The target was a cyclic nucleotide-binding domain-containing protein from Nevskiaceae.

Target sequence: MERRSLLRNVYLFSDFSDAELGEIEEIAQPQAHAGSVELFREGQDADSLLIIKYGSVQIAQSGDNNTVMLATLGSGAHFGEMSLLDAEPRSATARTLEDSELVVIAYDKLRAVLDAQPAIAAKFYRALALYLGGRLRATSSDLNFARSRKSGR

Starting minibinder sequence: RLSYRELAERFAAGYVSLEELPSPDENRFRVRAPDGRERILYLQDFNDDNVLLYVRDEDGAINSYFLRR

In silico complex, binder last:
Amino acid sequence: MERRSLLRNVYLFSDFSDAELGEIEEIAQPQAHAGSVELFREGQDADSLLIIKYGSVQIAQSGDNNTVMLATLGSGAHFGEMSLLDAEPRSATARTLEDSELVVIAYDKLRAVLDAQPAIAAKFYRALALYLGGRLRATSSDLNFARSRKSGR
Amino acid sequence: RLSYRELAERFAAGYVSLEELPSPDENRFRVRAPDGRERILYLQDFNDDNVLLYVRDEDGAINSYFLRR
Repeated sequence: MERRSLLRNVYLFSDFSDAELGEIEEIAQPQAHAGSVELFREGQDADSLLIIKYGSVQIAQSGDNNTVMLATLGSGAHFGEMSLLDAEPRSATARTLEDSELVVIAYDKLRAVLDAQPAIAAKFYRALALYLGGRLRATSSDLNFARSRKSGR
Repeated sequence: RLSYRELAERFAAGYVSLEELPSPDENRFRVRAPDGRERILYLQDFNDDNVLLYVRDEDGAINSYFLRR
């Protein structure tokens, strides 16, 4: 019961049945971190998906001569998913901003569940596709925003 | 059950202003923080009960939130 409530508010799993959520909870590993801890670094090999139960995490990349902040993520957010999809190293550095409790799901265990359970895989990848599509559309609205500012000079 | 505008207003409670932007689904908004920084909100249904909110800062960072409708 408490394991299912641990993940119930996570976007990626919100359409899962109780039984399906149980499959994910069996492979999820809780981790606690103090604030200002580097969870992983841009360029590192990636082996896990991370979910924030409590706390906050900053996502950043190296720029030419600065750090580019990509996001600040709070409770219920996931990160580290791109390497699951494309098998590339971490594309950004993740660091806790405060004491945080995370849930970590190893890629190989996640893939085993998804491969064995097509219904779970369909729900998981649909959720991820909607999320990534929404981030893309949010970038597109930034383009329209930039055009408006230029036109209004 | 809250509309996109009501969800945006709830998110923007600490902001100075909220303006709906033209969009086919009435799901885009501009908000301005007290310090003058602007953010663009984009809302998307996940399912009947839940909405994804994307918040883009002027520097391009996008934060996302999972909201109960």

All structures and binding changes described here were computed by a prediction model, not measured.

The first mutant, A61V+F66L, was computed to be unfavorable. In the starting binder, A61 lay against the target's L70, and F66 against its Y11 and S14. The mutant could not be placed reliably on the target, so its contacts were unknown. Either the added bulk at 61 or the missing ring at 66 could have been responsible. The starting design remained the current lead.

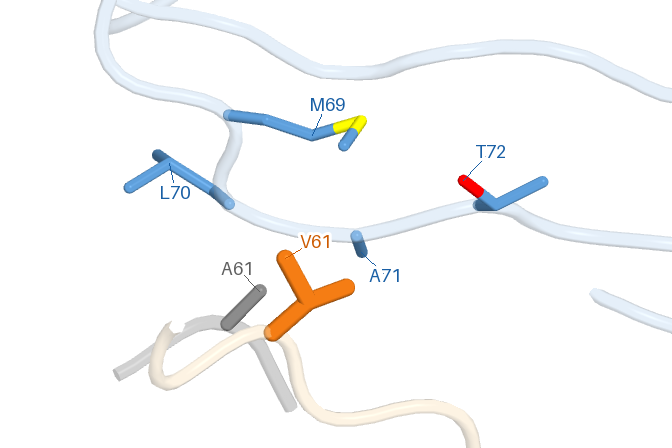
Binder mutation A61V near target M69, L70, A71 and T72, with the old side chain in gray, the new one in orange and target residues in blue. Dashes in these pictures mark polar contacts in a single prediction; only those that persist from model to model count as bonds in the text.

R30S+E38D+Y54V+A61M was computed to be strongly unfavorable, and no dependable binding arrangement emerged. Binder R30 had touched target F145, and binder E38 had formed a salt bridge with target R149. Y54, on the binder's fourth strand, had covered Y131, G134, R135 and A138 of a target helix while hydrogen bonding to the backbone of L130 and Y131. Three side chains became shorter, which may have cost reach, but no single mutation could be blamed.

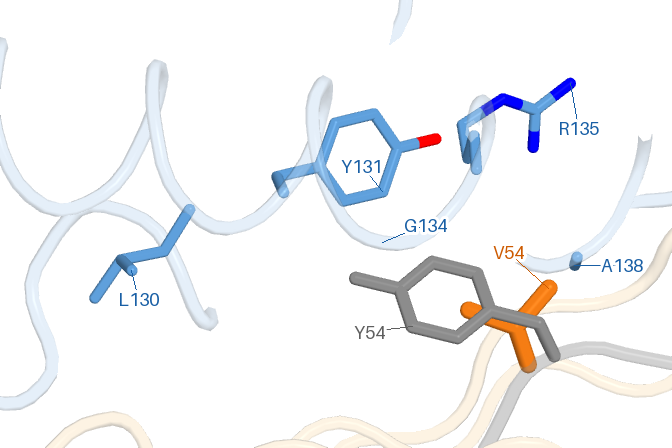
Binder mutation Y54V with target L130, Y131, G134, R135 and A138.

For N47D+I62E, the computed change was also strongly unfavorable, with the binder's position left uncertain. Binder N47 had hydrogen bonded to target D15, so aspartate would bring two negative charges together. Binder I62 had paired backbones with target L70 and rested against target R135 and A138. Glutamate there would put a charge where a hydrophobic side chain had fitted. Both explanations were plausible, but neither was tested alone.

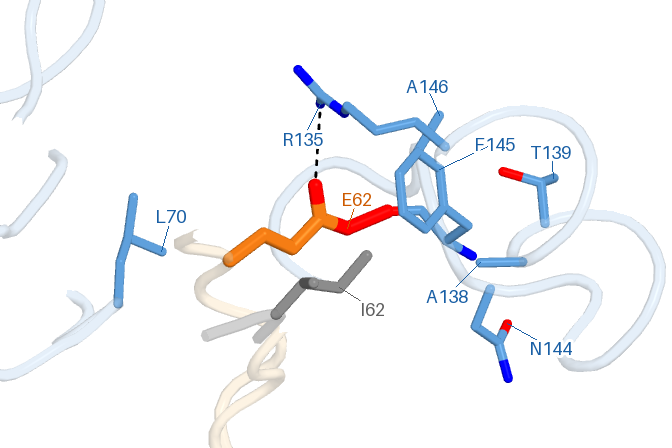
Binder mutation I62E with target L70, R135, A138, T139, N144, F145 and A146.

Q44R+L52M+Y54M+A61V was computed to be about neutral and was not kept. Binder M54 covered the same four helix residues as tyrosine had, without the hydrogen bonds. M52 traded target Y11 for L130 and Y131, and V61 traded target L70 for M69 and A71. Binder R44 sat near the like charge of target R137. Gains and losses may have cancelled, but position 54 evidently could do without a hydroxyl in this combination.

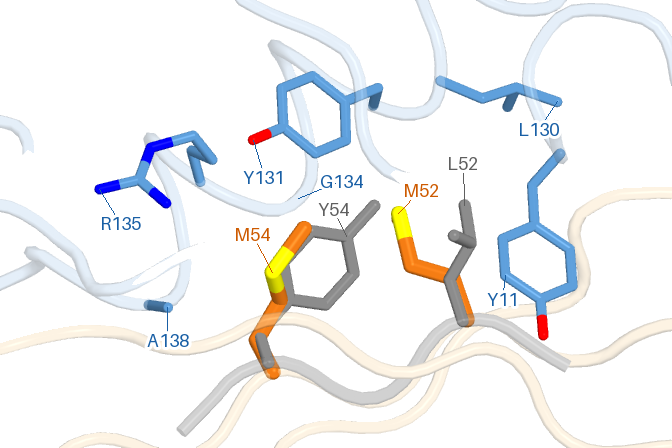
Binder mutations Y54M and L52M with target Y11, L130, Y131, G134, R135 and A138.

A61G+F66L was computed to be unfavorable and gave no trustworthy model of the complex. Glycine removed the methyl group at the binder's contact with target L70, while leucine replaced the ring beside target Y11 and S14. Both mutants containing F66L had now lost ground, whereas A61V had been tolerated in another combination. This cast suspicion on F66L without isolating it.

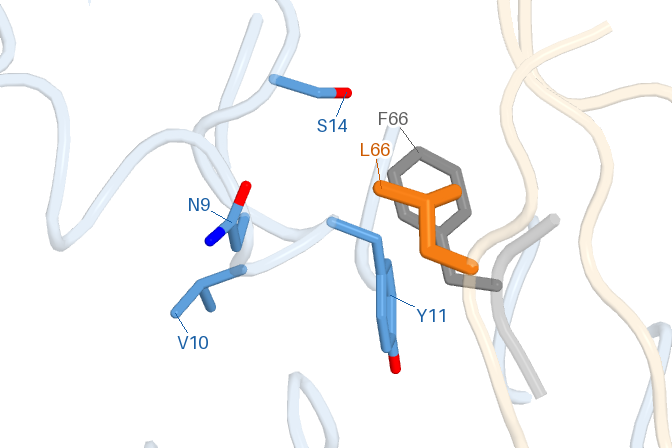
Binder mutation F66L with target N9, V10, Y11 and S14.

With F46G+Y54E, the computed effect was strongly unfavorable, and the binder found no reliable placement. F46, on its third strand, had contacted target Y11, D15, A127 and L130, and glycine left no side chain to do so. Glutamate at binder position 54 offered a carboxylate to the helix surface around target G134 and A138. Losing two hydrophobic contacts together was a likely cause.

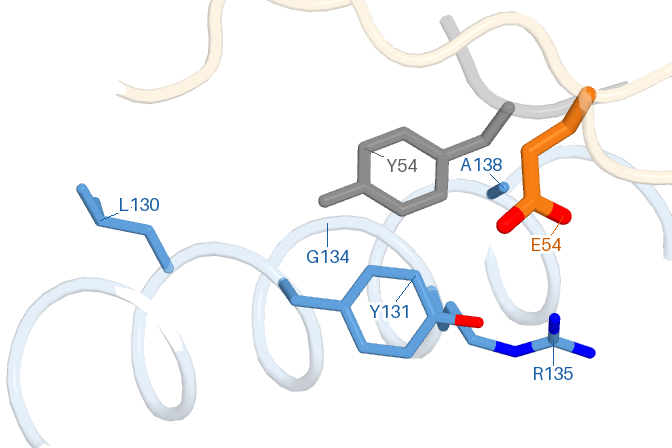
Binder mutation Y54E with target L130, Y131, G134, R135 and A138.

The single mutation L52F was computed to be essentially neutral. Binder L52 had touched only target Y11, and the larger ring also reached L130 and Y131. However, binder F46 lost contact with target Y11, and binder Y54 lost its hydrogen bond to the target's L130 backbone. The ring seemed to redistribute contacts without improving the fit, and the current lead stayed unchanged.

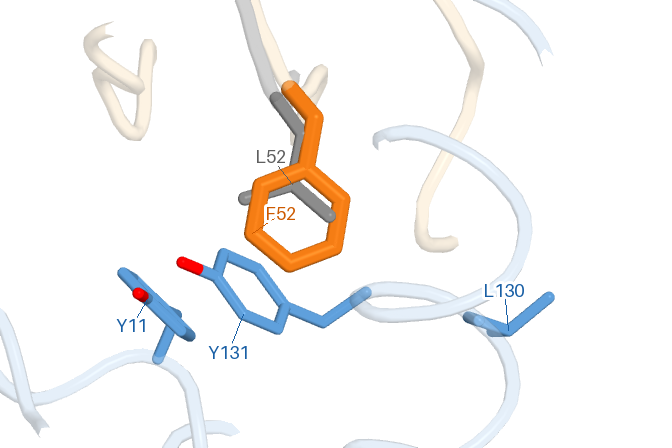
Binder mutation L52F with target Y11, L130 and Y131.

R28W was computed to be favorable and became the current lead. On the binder's second strand, arginine had hydrogen bonded to target S141 and the backbone of R137. Tryptophan instead lay against target R137 and A138. A broad ring probably suited this helix face better than another positive charge beside R137. The predicted gain came even though binder R56 lost its salt bridge with target D142.

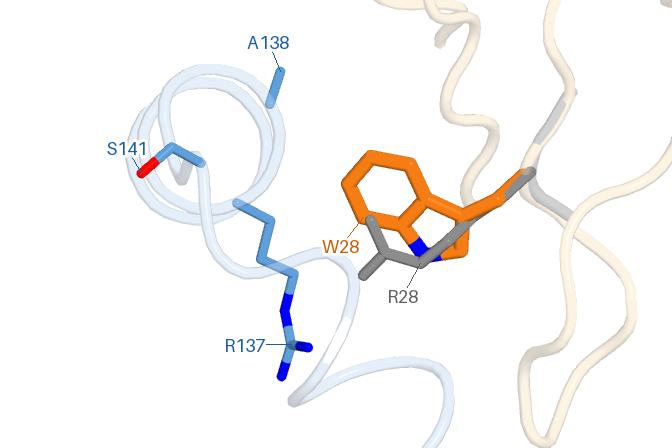
Binder mutation R28W with target R137, A138 and S141.

Introduced into this new lead, L52R was computed to be strongly unfavorable. Arginine kept leucine's contact with target Y11 and added Y131, while binder L21 and W28 both reached target F145. These contacts did not explain the loss. Since uncharged methionine and phenylalanine had been tolerated here, the cost may have come from partly burying a charge between two aromatic rings.

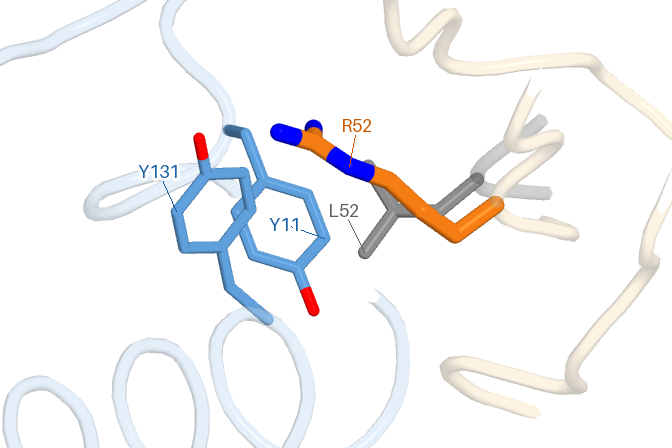
Binder mutation L52R with target Y11 and Y131.

F46V was computed to make little difference and was not carried forward. Phenylalanine had touched target Y11, A127 and L130 and made a backbone hydrogen bond to R126, whereas valine retained only the L130 contact. New contacts elsewhere may have compensated, including binder Q44 with target L130 and binder L52 with target Y131. A smaller hydrophobic residue was therefore acceptable at 46.

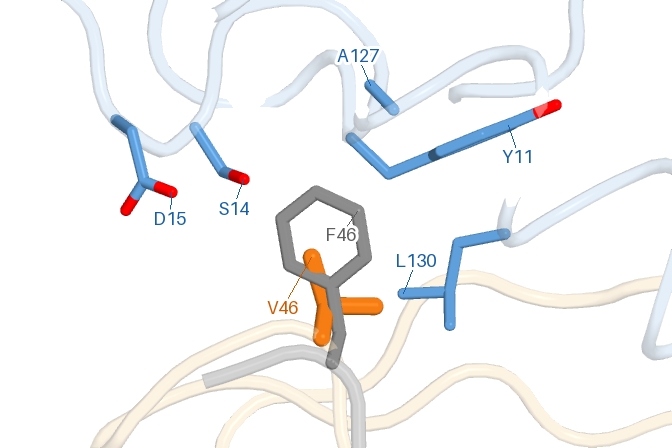
Binder mutation F46V with target Y11, S14, D15, A127 and L130.

The computed effect of E26I was likewise neutral. This position lay in a binder loop, and neither glutamate nor isoleucine made a lasting contact with the target. The added hydrophobic surface apparently had nothing to bury itself against, so the current lead kept E26.

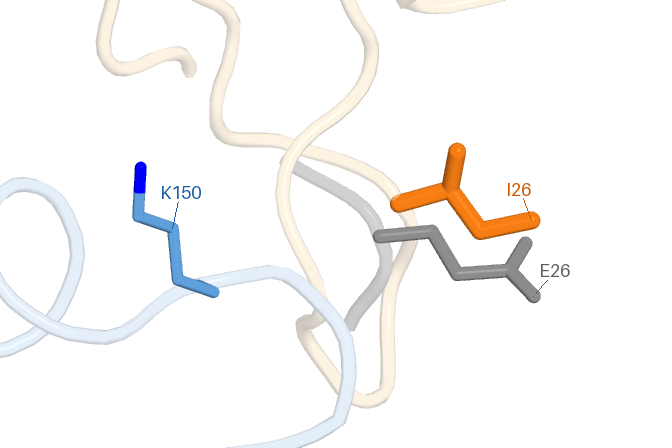
Binder mutation E26I with target K150.

S23T+P24L+Y42K+N63Q was computed to be strongly unfavorable, leaving the geometry of the complex unresolved. Binder loop residues S23 and P24 had no persistent target contacts, although replacing proline could alter the loop's shape. Binder N63 had hydrogen bonded to the backbone of target T72, and binder Y42 had lain over target G134 and R137. Lysine would replace that ring with a positive charge beside an arginine, making Y42K one reasonable suspect among the four.

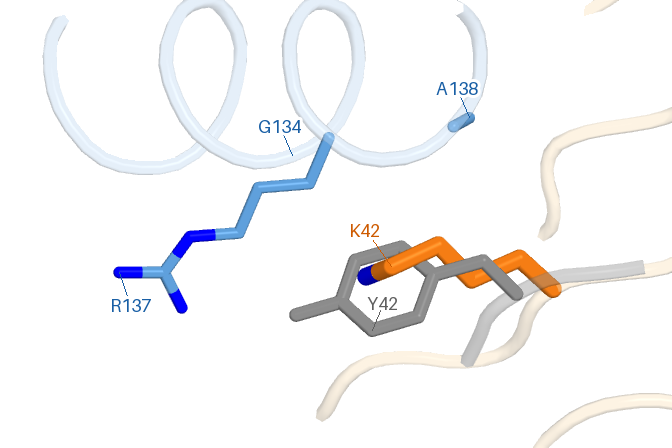
Binder mutation Y42K with target G134, R137 and A138.

S23T+I62M+S64N+F66R was computed to be unfavorable. Binder T23 stayed clear of the target, and N64 rested on target Y131, which serine had only grazed. M62 preserved the backbone pairing with target L70 but lost the backbone hydrogen bond to R135. Binder R66 kept target Y11, gave up S14 and hydrogen bonded to the N9 backbone. The new contacts apparently did not make up for what was lost, though the mutations could not be separated.

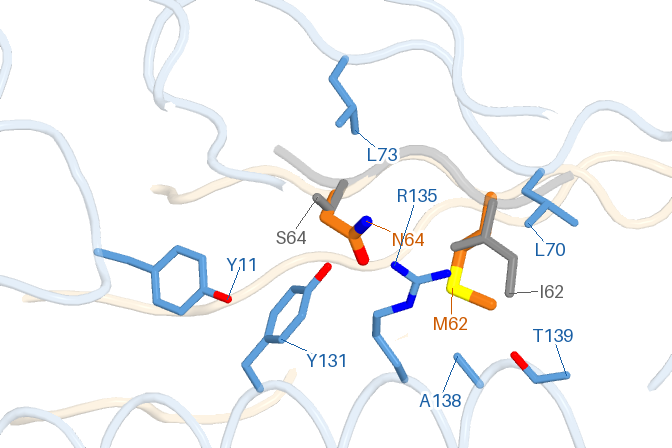
Binder mutations I62M and S64N with target Y11, L70, L73, Y131, R135, A138 and T139.

On its own, F66I was computed to be unfavorable. Isoleucine still touched target Y11 but no longer reached S14, and extra contacts from binder L21 and W28 to target F145 did not offset the change. Every mutant replacing F66, whether with leucine, arginine or isoleucine, had fared worse. Hydrophobicity alone thus seemed insufficient, and this target loop probably preferred a flat aromatic ring.

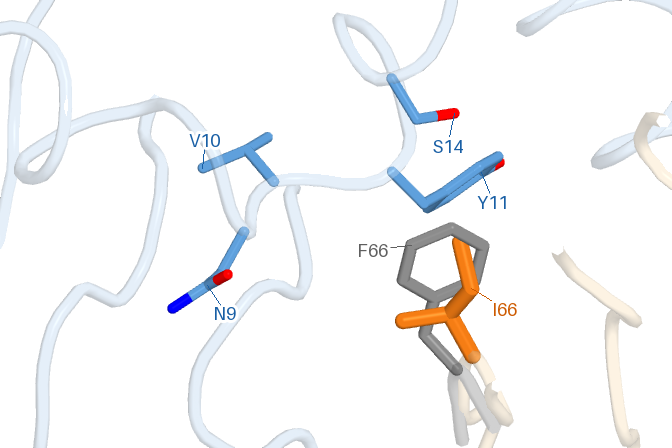
Binder mutation F66I with target N9, V10, Y11 and S14.

For L52Y+R56K, the computed change was favorable, and both mutations joined R28W in the current lead. Binder Y52 touched target Y131 as well as Y11. R56 had only brushed the target in the previous lead, but K56 formed a salt bridge with target D142 and a hydrogen bond to the T139 backbone. The binder also shifted, its Q44 gaining a hydrogen bond to the target's L130 backbone as its F46 left Y11 and L130. Aromatic packing and the restored charge pair could both have contributed.

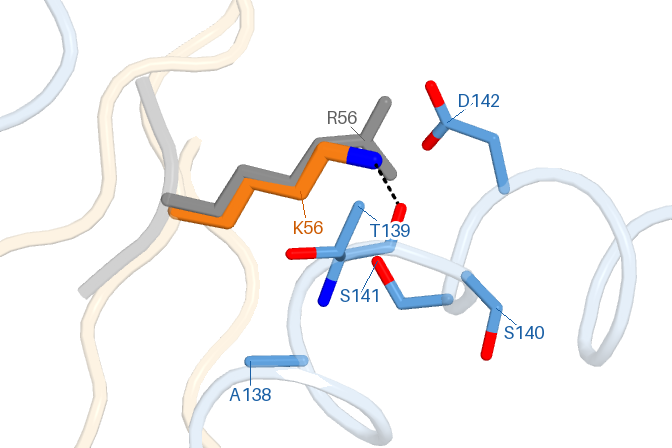
Binder mutation R56K with target A138, T139, S140, S141 and D142.

V16A+V51A+Y54F+I62V was computed to be favorable, and all four mutations were kept. Binder positions 16 and 51 had no stable target contact before or after. F54 gave up the hydrogen bond to the target's Y131 backbone but still covered Y131, G134, R135 and A138. V62 retained both backbone hydrogen bonds and lost contact with target T139, against which binder K56 now packed. Binder F46 also regained target L130. Slightly smaller side chains may have let the surfaces settle together, but no one mutation could be credited.

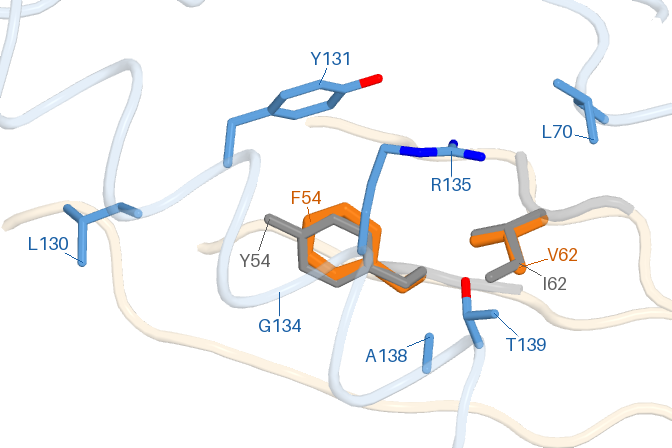
Binder mutations I62V and Y54F with target L70, L130, Y131, G134, R135, A138 and T139.

This mutant was the best design overall, combining V16A+R28W+V51A+L52Y+Y54F+R56K+I62V. It had a confidently modelled interface and was predicted to bind far better than the starting design.

Final sequence: RLSYRELAERFAAGYASLEELPSPDENWFRVRAPDGRERILYLQDFNDDNAYLFVKDEDGAVNSYFLRR

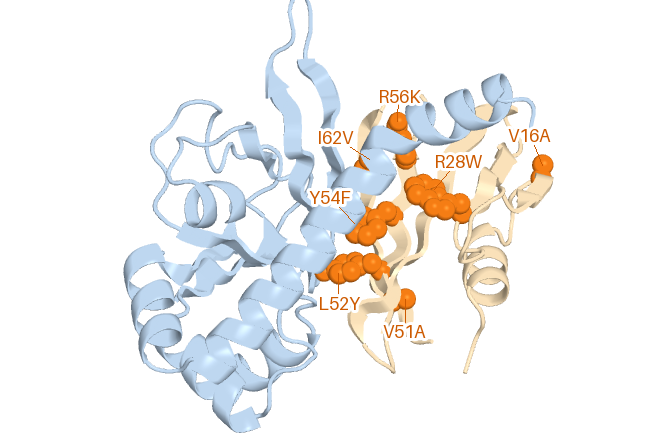
The whole final complex, with the target in pale blue, the binder in pale orange and side chains that differ from the start as orange spheres.

Taken together, the predictions favored a binder sheet that laid aromatic side chains along the target helix from A127 to F145. Binder positions 28, 42 and 54 carried much of this surface, and tryptophan at 28 was the one improvement demonstrated alone. Position 54 suited a large hydrophobic residue and did not need a hydroxyl, while 46 accepted phenylalanine or valine. Around target Y11, the predictions favored phenylalanine at binder position 66 and an uncharged residue at 52, where the best design's tyrosine also reached target Y131.

The favored arrangement also held a branched hydrophobic residue at binder position 62, with its backbone paired to target L70. Polar contacts completed it, joining binder K56 to target D142, binder N47 to target D15, and binder Q44 and N63 to the target backbone. The predictions argued most directly against arginine at binder position 52 and against giving up the ring at 66. With less certainty, because these mutations came only in combinations, they discouraged acidic residues at 47, 54 and 62, lysine at 42, and very small side chains at 46 and 54.